# A minibinder for a response regulator receiver, side chain by side chain

Let's begin with a histidine. It sits on a helix of our target, a response regulator receiver from Rhodomicrobium, where three side chains of a 64-residue minibinder meet it.

Here is the target: MVEQRALAGARVLIVEDDALSAHVAQEMLAELGCSVTGVAASVDQALHEINNEKQLDCVMLDVRLGRELSSDIATYLLQQNLPFIICSGYDIKLPGMNIPVVDKPYTVAALAQALSLAMTQKAL

And here is the starting binder: PPPIIETVGNRYTVTAEIPRSDLERTRREVPGYKAALRLIGIEWSAAERVGERTATVEYVFVRQ

Predicted complex (target, then binder):
């Protein structure tokens, strides 16, 4: 049985430029008791919000923002020691990284498990 | 352009313009998300107006 106690009240930034995916994420995070700090649709917006949000617990990071790859955001999050998960519409492997990945379309349960793993790894 | 989000009571409408090349991927994801959101009490539907290079999509979400 997956324990989801660490998710309640977690402050999560959504980095996603697709309208369906962004709204789905907002609904699922609300179901889990999380607080959405914002929705960033570009690399520049995401970096700005990560840098200005003082109490951010986790980031939901889409692999692709339009025609850009989100690798700059992932690199920044690793440097800041901020937990994140990867949301992908592709079968993506990230060699050398132990970052939880959810495949679109995902369920609330899959999202919860990925978020819990990401935030537990930070506690190490 | 940014999506337009309208809220009236328990109904949320998201309207967006997407490239036509994205439409097939979005359509493929719809059944899985529909099933997943139904489990948490959200029904939703999609409407499309397909142009030559873009499509306008309208997603209507209703909380039970």
């Amino acid at each position: 049985m997956v324990e989801q106690r660490a998710l309640a009240g977690a402050r999560v930034l959504i980095v996603e430029d697709d309208a369906l995916s962004a709204h789905v994420a907002q609904e699922m995070l609300a179901e889990l008791g999380c607080s959405v700090t914002g929705v960033a649709a570009s690399v520049d917006q995401a970096l700005h919000e990560i840098n200005n949000e003082k109490q951010l617990d986790c980031v939901m990071l889409d692999v692709r923002l339009g025609r850009e790859l989100s690798s700059d955001i992932a690199t920044y999050l690793l440097q800041q020691n901020l937990p994140f998960i990867i949301c992908s519409g592709y079968d993506i492997k990230l060699p050398g990284m132990n970052i939880p990945v959810v495949d679109k379309p995902y369920t609330v349960a899959a999202l919860a498990q990925a978020l819990s793993l990401a935030m537990t790894q930070k506690a190490l | 352009p940014p999506p337009i989000i309208e809220t009236v009571g328990n109904r949320y409408t998201v309207t967006a313009e997407i490239p036509r090349s994205d439409l097939e991927r979005t359509r493929r994801e719809v059944p899985g998300y529909k099933a997943a959101l139904r489990l948490i009490g959200i029904e939703w539907s999609a409407a499309e107006r397909v142009g030559e290079r873009t499509a306008t999509v309208e997603y209507v979400f209703v909380r039970q």

All the structures and binding outcomes here are computational predictions, and none has been measured. Every substitution is in the binder, and each mutant is built on, and compared with, the best design so far, our current lead.

## V30L and Y33L

We annotate this first mutant as sharply lowering predicted affinity. Both positions lie in the binder's helix, where Val30 has no lasting target contact but Tyr33 touches the target's Leu20, Val24, Lys104, Pro105 and Tyr106. Losing that broad ring is the likelier cause, though the mutant cannot be placed reliably.

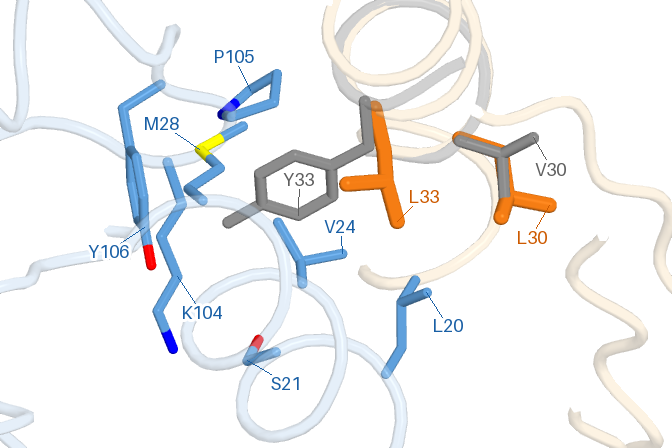
Y33L and V30L are overlaid on the earlier pose, with old side chains gray, new ones orange, and target residues, including Leu20, Val24 and Tyr106, blue. These views use one predicted model apiece and draw its polar contacts as dashes; only those that persist from model to model count as bonds in the text.

## P3L and Y59L

The predicted change in binding is a large decrease. The binder's loop residue Pro3 rests on target Ala19, and its fourth-strand Tyr59 on target Leu20. With no dependable model of the new complex, we cannot apportion the blame.

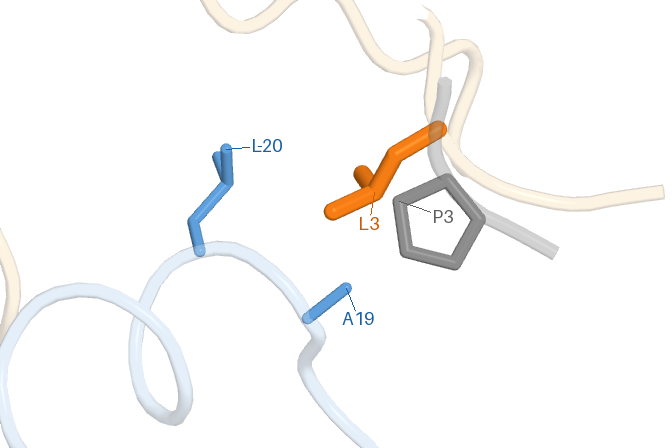
P3L is shown beside target Ala19 and Leu20.

## Y12T and L37E

Put simply, this mutant is expected to stick less tightly. The binder's second-strand Tyr12 meets target His23, our histidine, and its helical Leu37 meets target Met28. A charge beside methionine could be costly, but the new arrangement is uncertain.

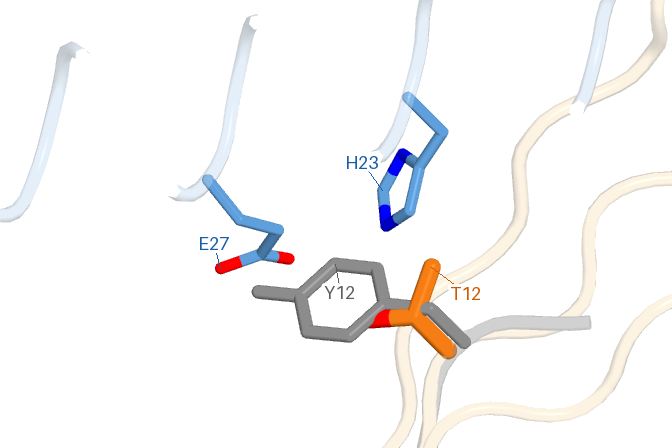
Y12T is shown with target His23 and Glu27.

## A36V

In the predictions, A36V appears detrimental to binding. Ala36, in the binder's helix, lies against target Thr107. Branched valine may crowd that spot or suit the helix less well; no trustworthy pose tells us which.

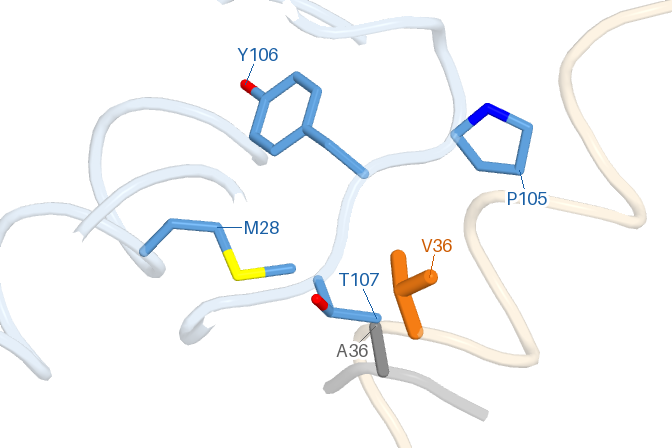
A36V is shown near target Tyr106 and Thr107.

## R25W and I40Y

Incorporating these two is predicted to reduce affinity greatly. On the binder's helix, Arg25 makes no regular target contact, while Ile40 fits against target Glu31 and Val108. Tyrosine may be too bulky there, though the mutant's position is unresolved and tryptophan could contribute.

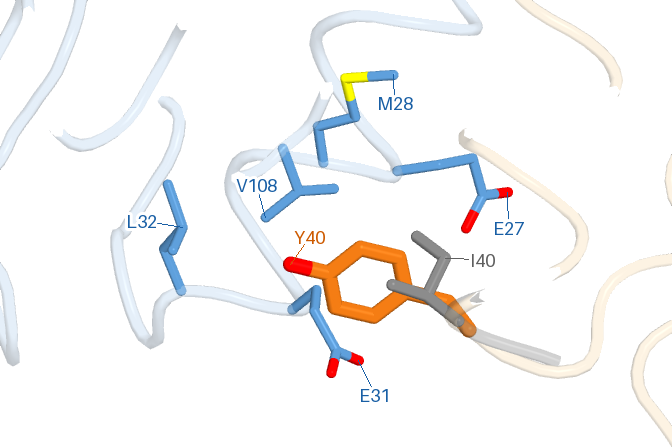
I40Y is overlaid on the earlier pose near target Glu31 and Val108.

## E29N

We mark E29N as strongly enhancing predicted affinity, and it becomes the current lead. The binder's helical Glu29 touches target Lys104 and Pro105; asparagine keeps only the proline contact. Elsewhere, binder Thr26 gains a hydrogen bond to target Asp18, and binder Leu37 and Tyr59 reach target Val24 and Ala19, respectively. Perhaps the shorter, neutral side chain lets the binder settle better.

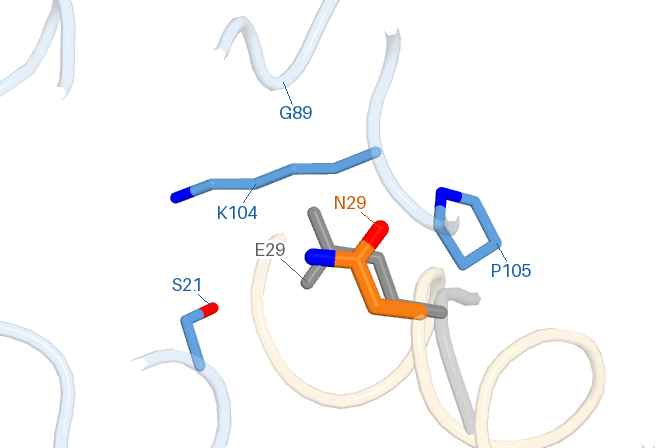
E29N is shown with target Lys104 and Pro105.

## R25M and F61Y

Here the computed change in binding is a steep fall. Binder Arg25 has no consistent partner, but Phe61, on the fourth strand, lies against target Leu20 and His23. An added hydroxyl might be awkward to bury there, although we have neither a convincing pose nor a separate test.

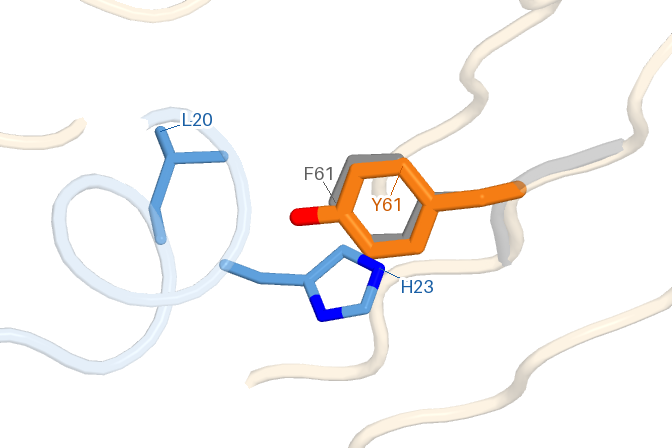
F61Y is overlaid on the earlier pose beside target Leu20 and His23.

## R25E and Y59Q

In plain terms, we expect this mutant to hold on far less tightly. Binder Tyr59 covers target Ala19 and Leu20, a nonpolar patch that glutamine may cover poorly. The charge reversal at binder position 25 could matter too, and no clear binding mode emerges.

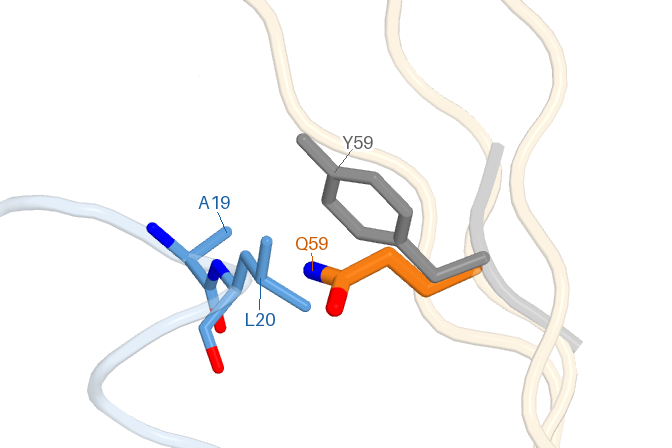
Y59Q is overlaid on the earlier pose beside target Ala19 and Leu20.

## N29D

N29D looks harmful to modelled binding. Aspartate touches target Pro105 just as asparagine does, so the contacts don't explain it. Since both acidic residues fare worse here than asparagine, I infer that negative charge is unwelcome, despite the nearby target Lys104.

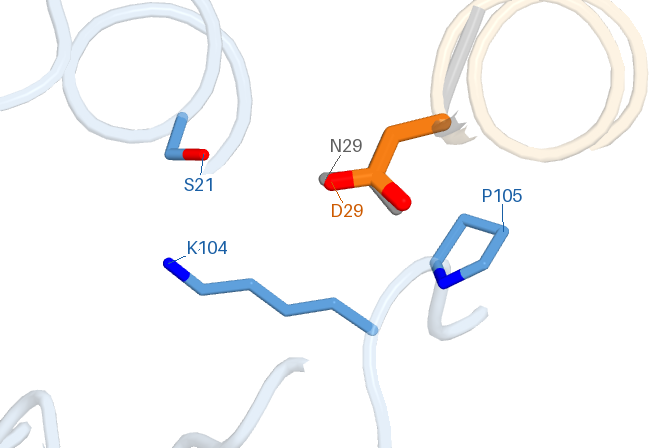
N29D is shown with target Ser21, Lys104 and Pro105.

## Y33I and Y59L

Bringing in this pair is expected to cut affinity severely. Both binder tyrosines touch target Leu20, and Tyr33 also spans target Val24, Pro105 and Tyr106. Smaller aliphatic side chains probably cannot cover that surface, though their contacts remain undetermined.

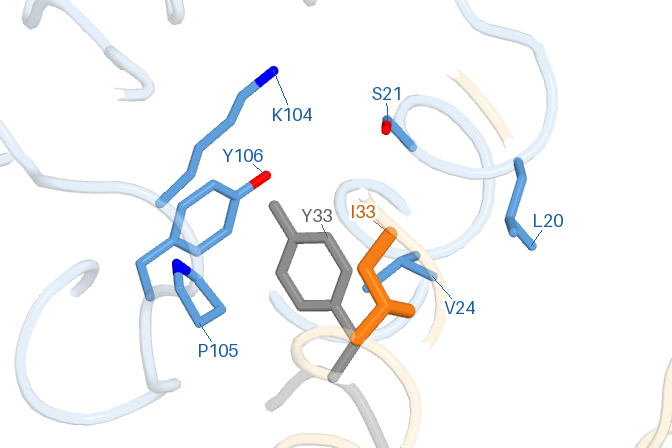
Y33I is shown among target Leu20, Val24, Pro105 and Tyr106.

## I40W

We class I40W as greatly lowering predicted affinity. In the current lead, binder Ile40 nestles among target Met28, Glu31 and Val108. Tryptophan yields no reliable pose, and because it comes alone, we have better grounds to suspect that a large ring doesn't fit.

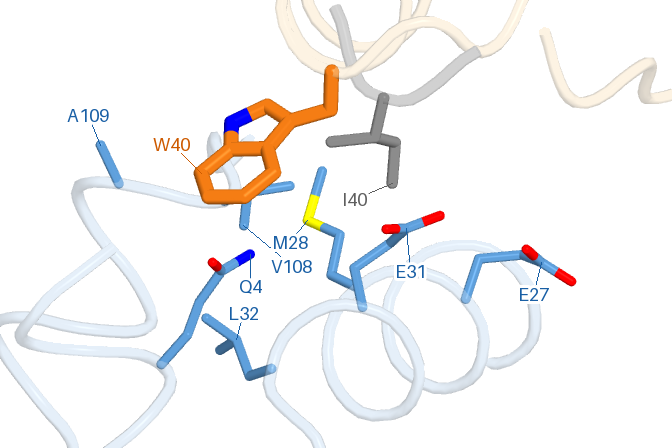
I40W is shown among target Met28, Glu31 and Val108.

## Y59V

The modelled change in binding is a decrease. Valine keeps target Leu20 but no longer reaches Ala19. Binder Thr26 and Tyr33 also lose target Leu20, and the hydrogen bond to target Asp18 disappears. So the strand's tyrosine may help seat the binder's helix as well.

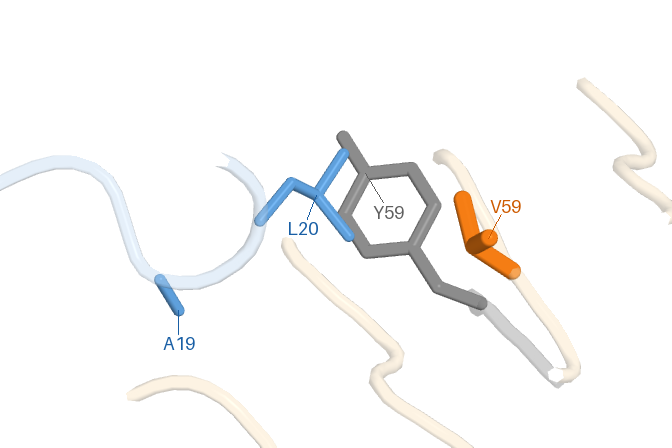
Y59V is shown beside target Ala19 and Leu20.

## A36L

Simply put, A36L is predicted to loosen the grip a great deal. Binder Ala36 touches target Thr107, and with leucine the complex cannot be modelled with confidence. Valine and leucine both lose here, which suggests there is little room.

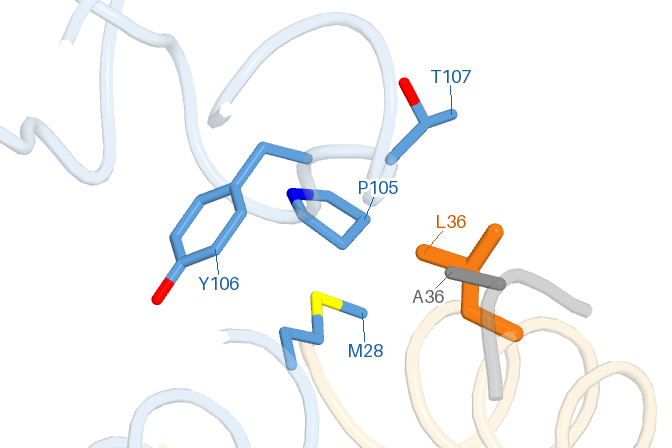
A36L is shown near target Met28 and Thr107.

## T26M and Y33F

This pair appears very damaging to predicted binding. In the binder's helix, Phe33 keeps the tyrosine's contacts and adds target Lys104. Binder Met26 touches target Asp18 but gives up threonine's hydrogen bond and its contact with target Leu20, while binder Tyr59 loses target Ala19. The missing hydrogen bond is a plausible cause, though it isn't isolated.

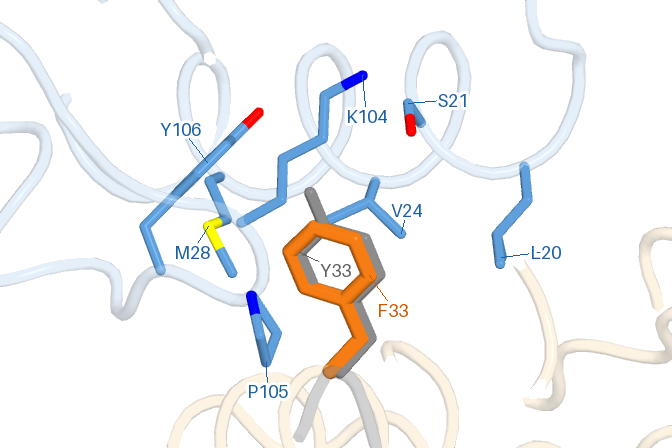
Y33F is shown among target Leu20, Val24, Lys104 and Tyr106.

## I40H and Y59N

Introducing these two is computed to weaken affinity drastically. Binder Ile40 meets target Met28, Glu31 and Val108, and binder Tyr59 meets target Ala19 and Leu20. More polar replacements probably suit these largely greasy patches poorly, but we cannot say where they end up.

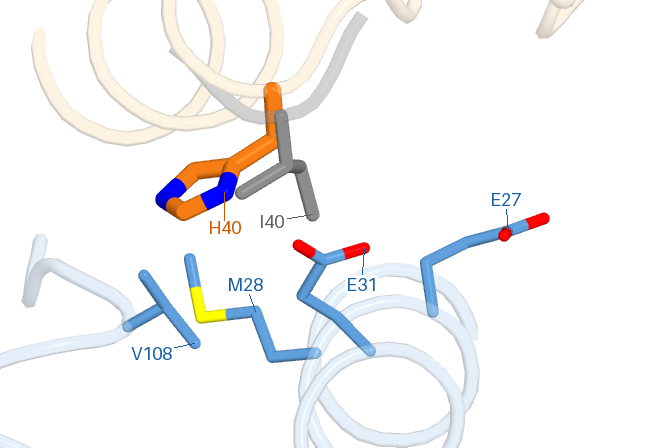
I40H is overlaid on the earlier pose near target Met28, Glu31 and Val108.

## Y12T and R38A

We label this mutant as greatly enhancing predicted affinity, and both substitutions enter the current lead. Binder Thr12 only grazes target His23, where tyrosine rested, and helical position 38 has no persistent target contact before or after. The contacts don't explain the gain. Recall that Y12T lost alongside L37E, which now casts suspicion on that glutamate, although the background differs.

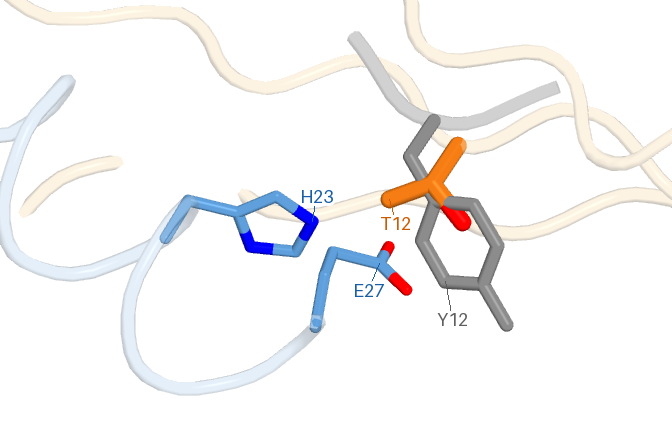
Y12T is shown beside target His23 and Glu27.

## P3W and W44L

In short, this mutant is expected to stick more tightly, and it becomes the current lead. Where binder Pro3 touches only target Ala19, tryptophan also spreads over Asp17, Asp18, Ala22 and Val39. On the binder's third strand, Leu44 retains the contact with target Leu20. Elsewhere, some contacts come and others go: binder Pro1 gains target Val39, for instance, while binder Tyr59 loses target Ala19. The broad new ring may drive the gain, but neither substitution is tested alone.

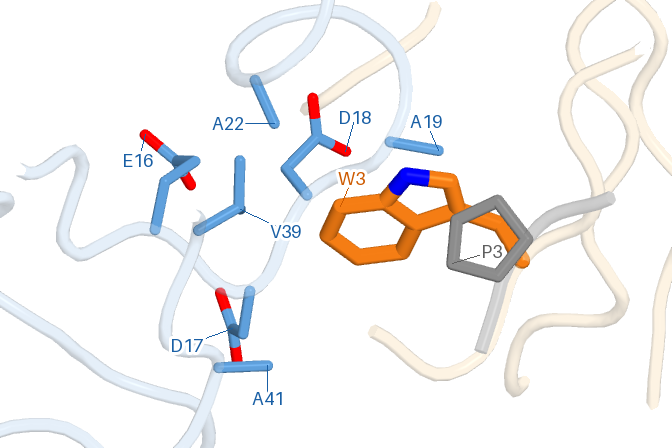
P3W is shown with target Asp17, Asp18, Ala19, Ala22 and Val39.

## I5H and T12K

This pair appears inconsequential for predicted binding, so the current lead stays. Binder Lys12 touches target His23, as threonine now does, and adds a salt bridge to target Glu27. On the binder's first strand, His5 largely loses isoleucine's contact with target His23. Gains and losses may cancel.

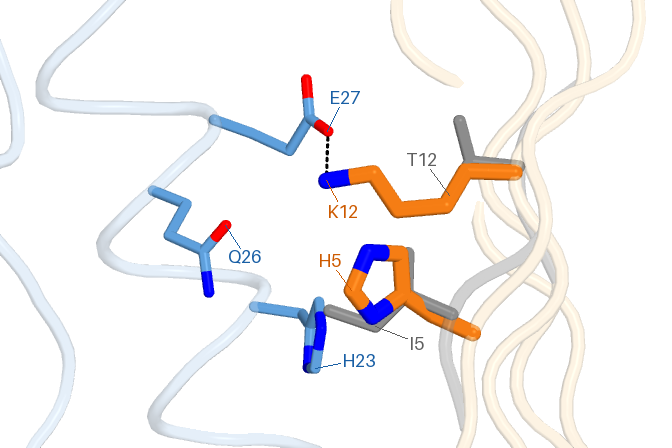
T12K and I5H are shown with target His23, Gln26 and Glu27.

## Y33F and I40M

Incorporating these is predicted to leave affinity about the same, and neither is kept. Binder Phe33 preserves the tyrosine's contacts, and flexible Met40 adds target Met28 to Glu31 and Val108. Meanwhile, binder Asn29 and Leu37 lose target Pro105 and Met28, respectively. The tyrosine's hydroxyl seems dispensable, which points toward T26M in the earlier pairing.

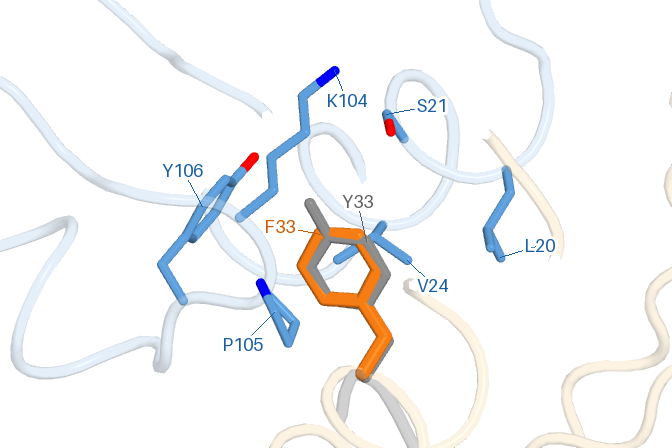
Y33F is shown among target Leu20, Val24, Pro105 and Tyr106.

## What this target wants

The best design overall carries P3W, Y12T, E29N, R38A and W44L, and its predicted binding is far better than the start's.

Here is its sequence: PPWIIETVGNRTTVTAEIPRSDLERTRRNVPGYKAALALIGIELSAAERVGERTATVEYVFVRQ

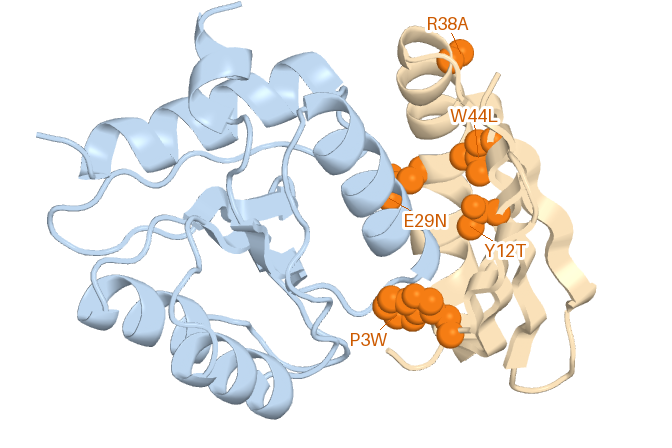
The whole final complex shows the target in pale blue, the binder in pale orange, and side chains that differ from the start as orange spheres.

Along the binder's helix, the predictions favor an aromatic ring at 33, spanning the target's Leu20, Val24 and the loop around Pro105. They favor neutral asparagine at 29, small alanine at 36, and probably a hydrogen-bond donor at 26 for target Asp18. Medium-sized nonpolar side chains seem to suit 37 and 40, facing target Met28 and Val108.

Beyond the helix, they favor tyrosine at binder position 59, against target Leu20. The best design also keeps its Phe61 against target His23 and its Arg63 in a salt bridge with target Glu27. Binder Trp3 with Leu44, and Thr12 with Ala38, are supported only as pairs.

The predictions argue against negative charge at binder position 29, extra bulk at 36, large rings at 40 and smaller side chains at 59. With less certainty, because those substitutions come in pairs, they also discourage removing the ring at 33, placing an acid at 37 or adding a hydroxyl at 61.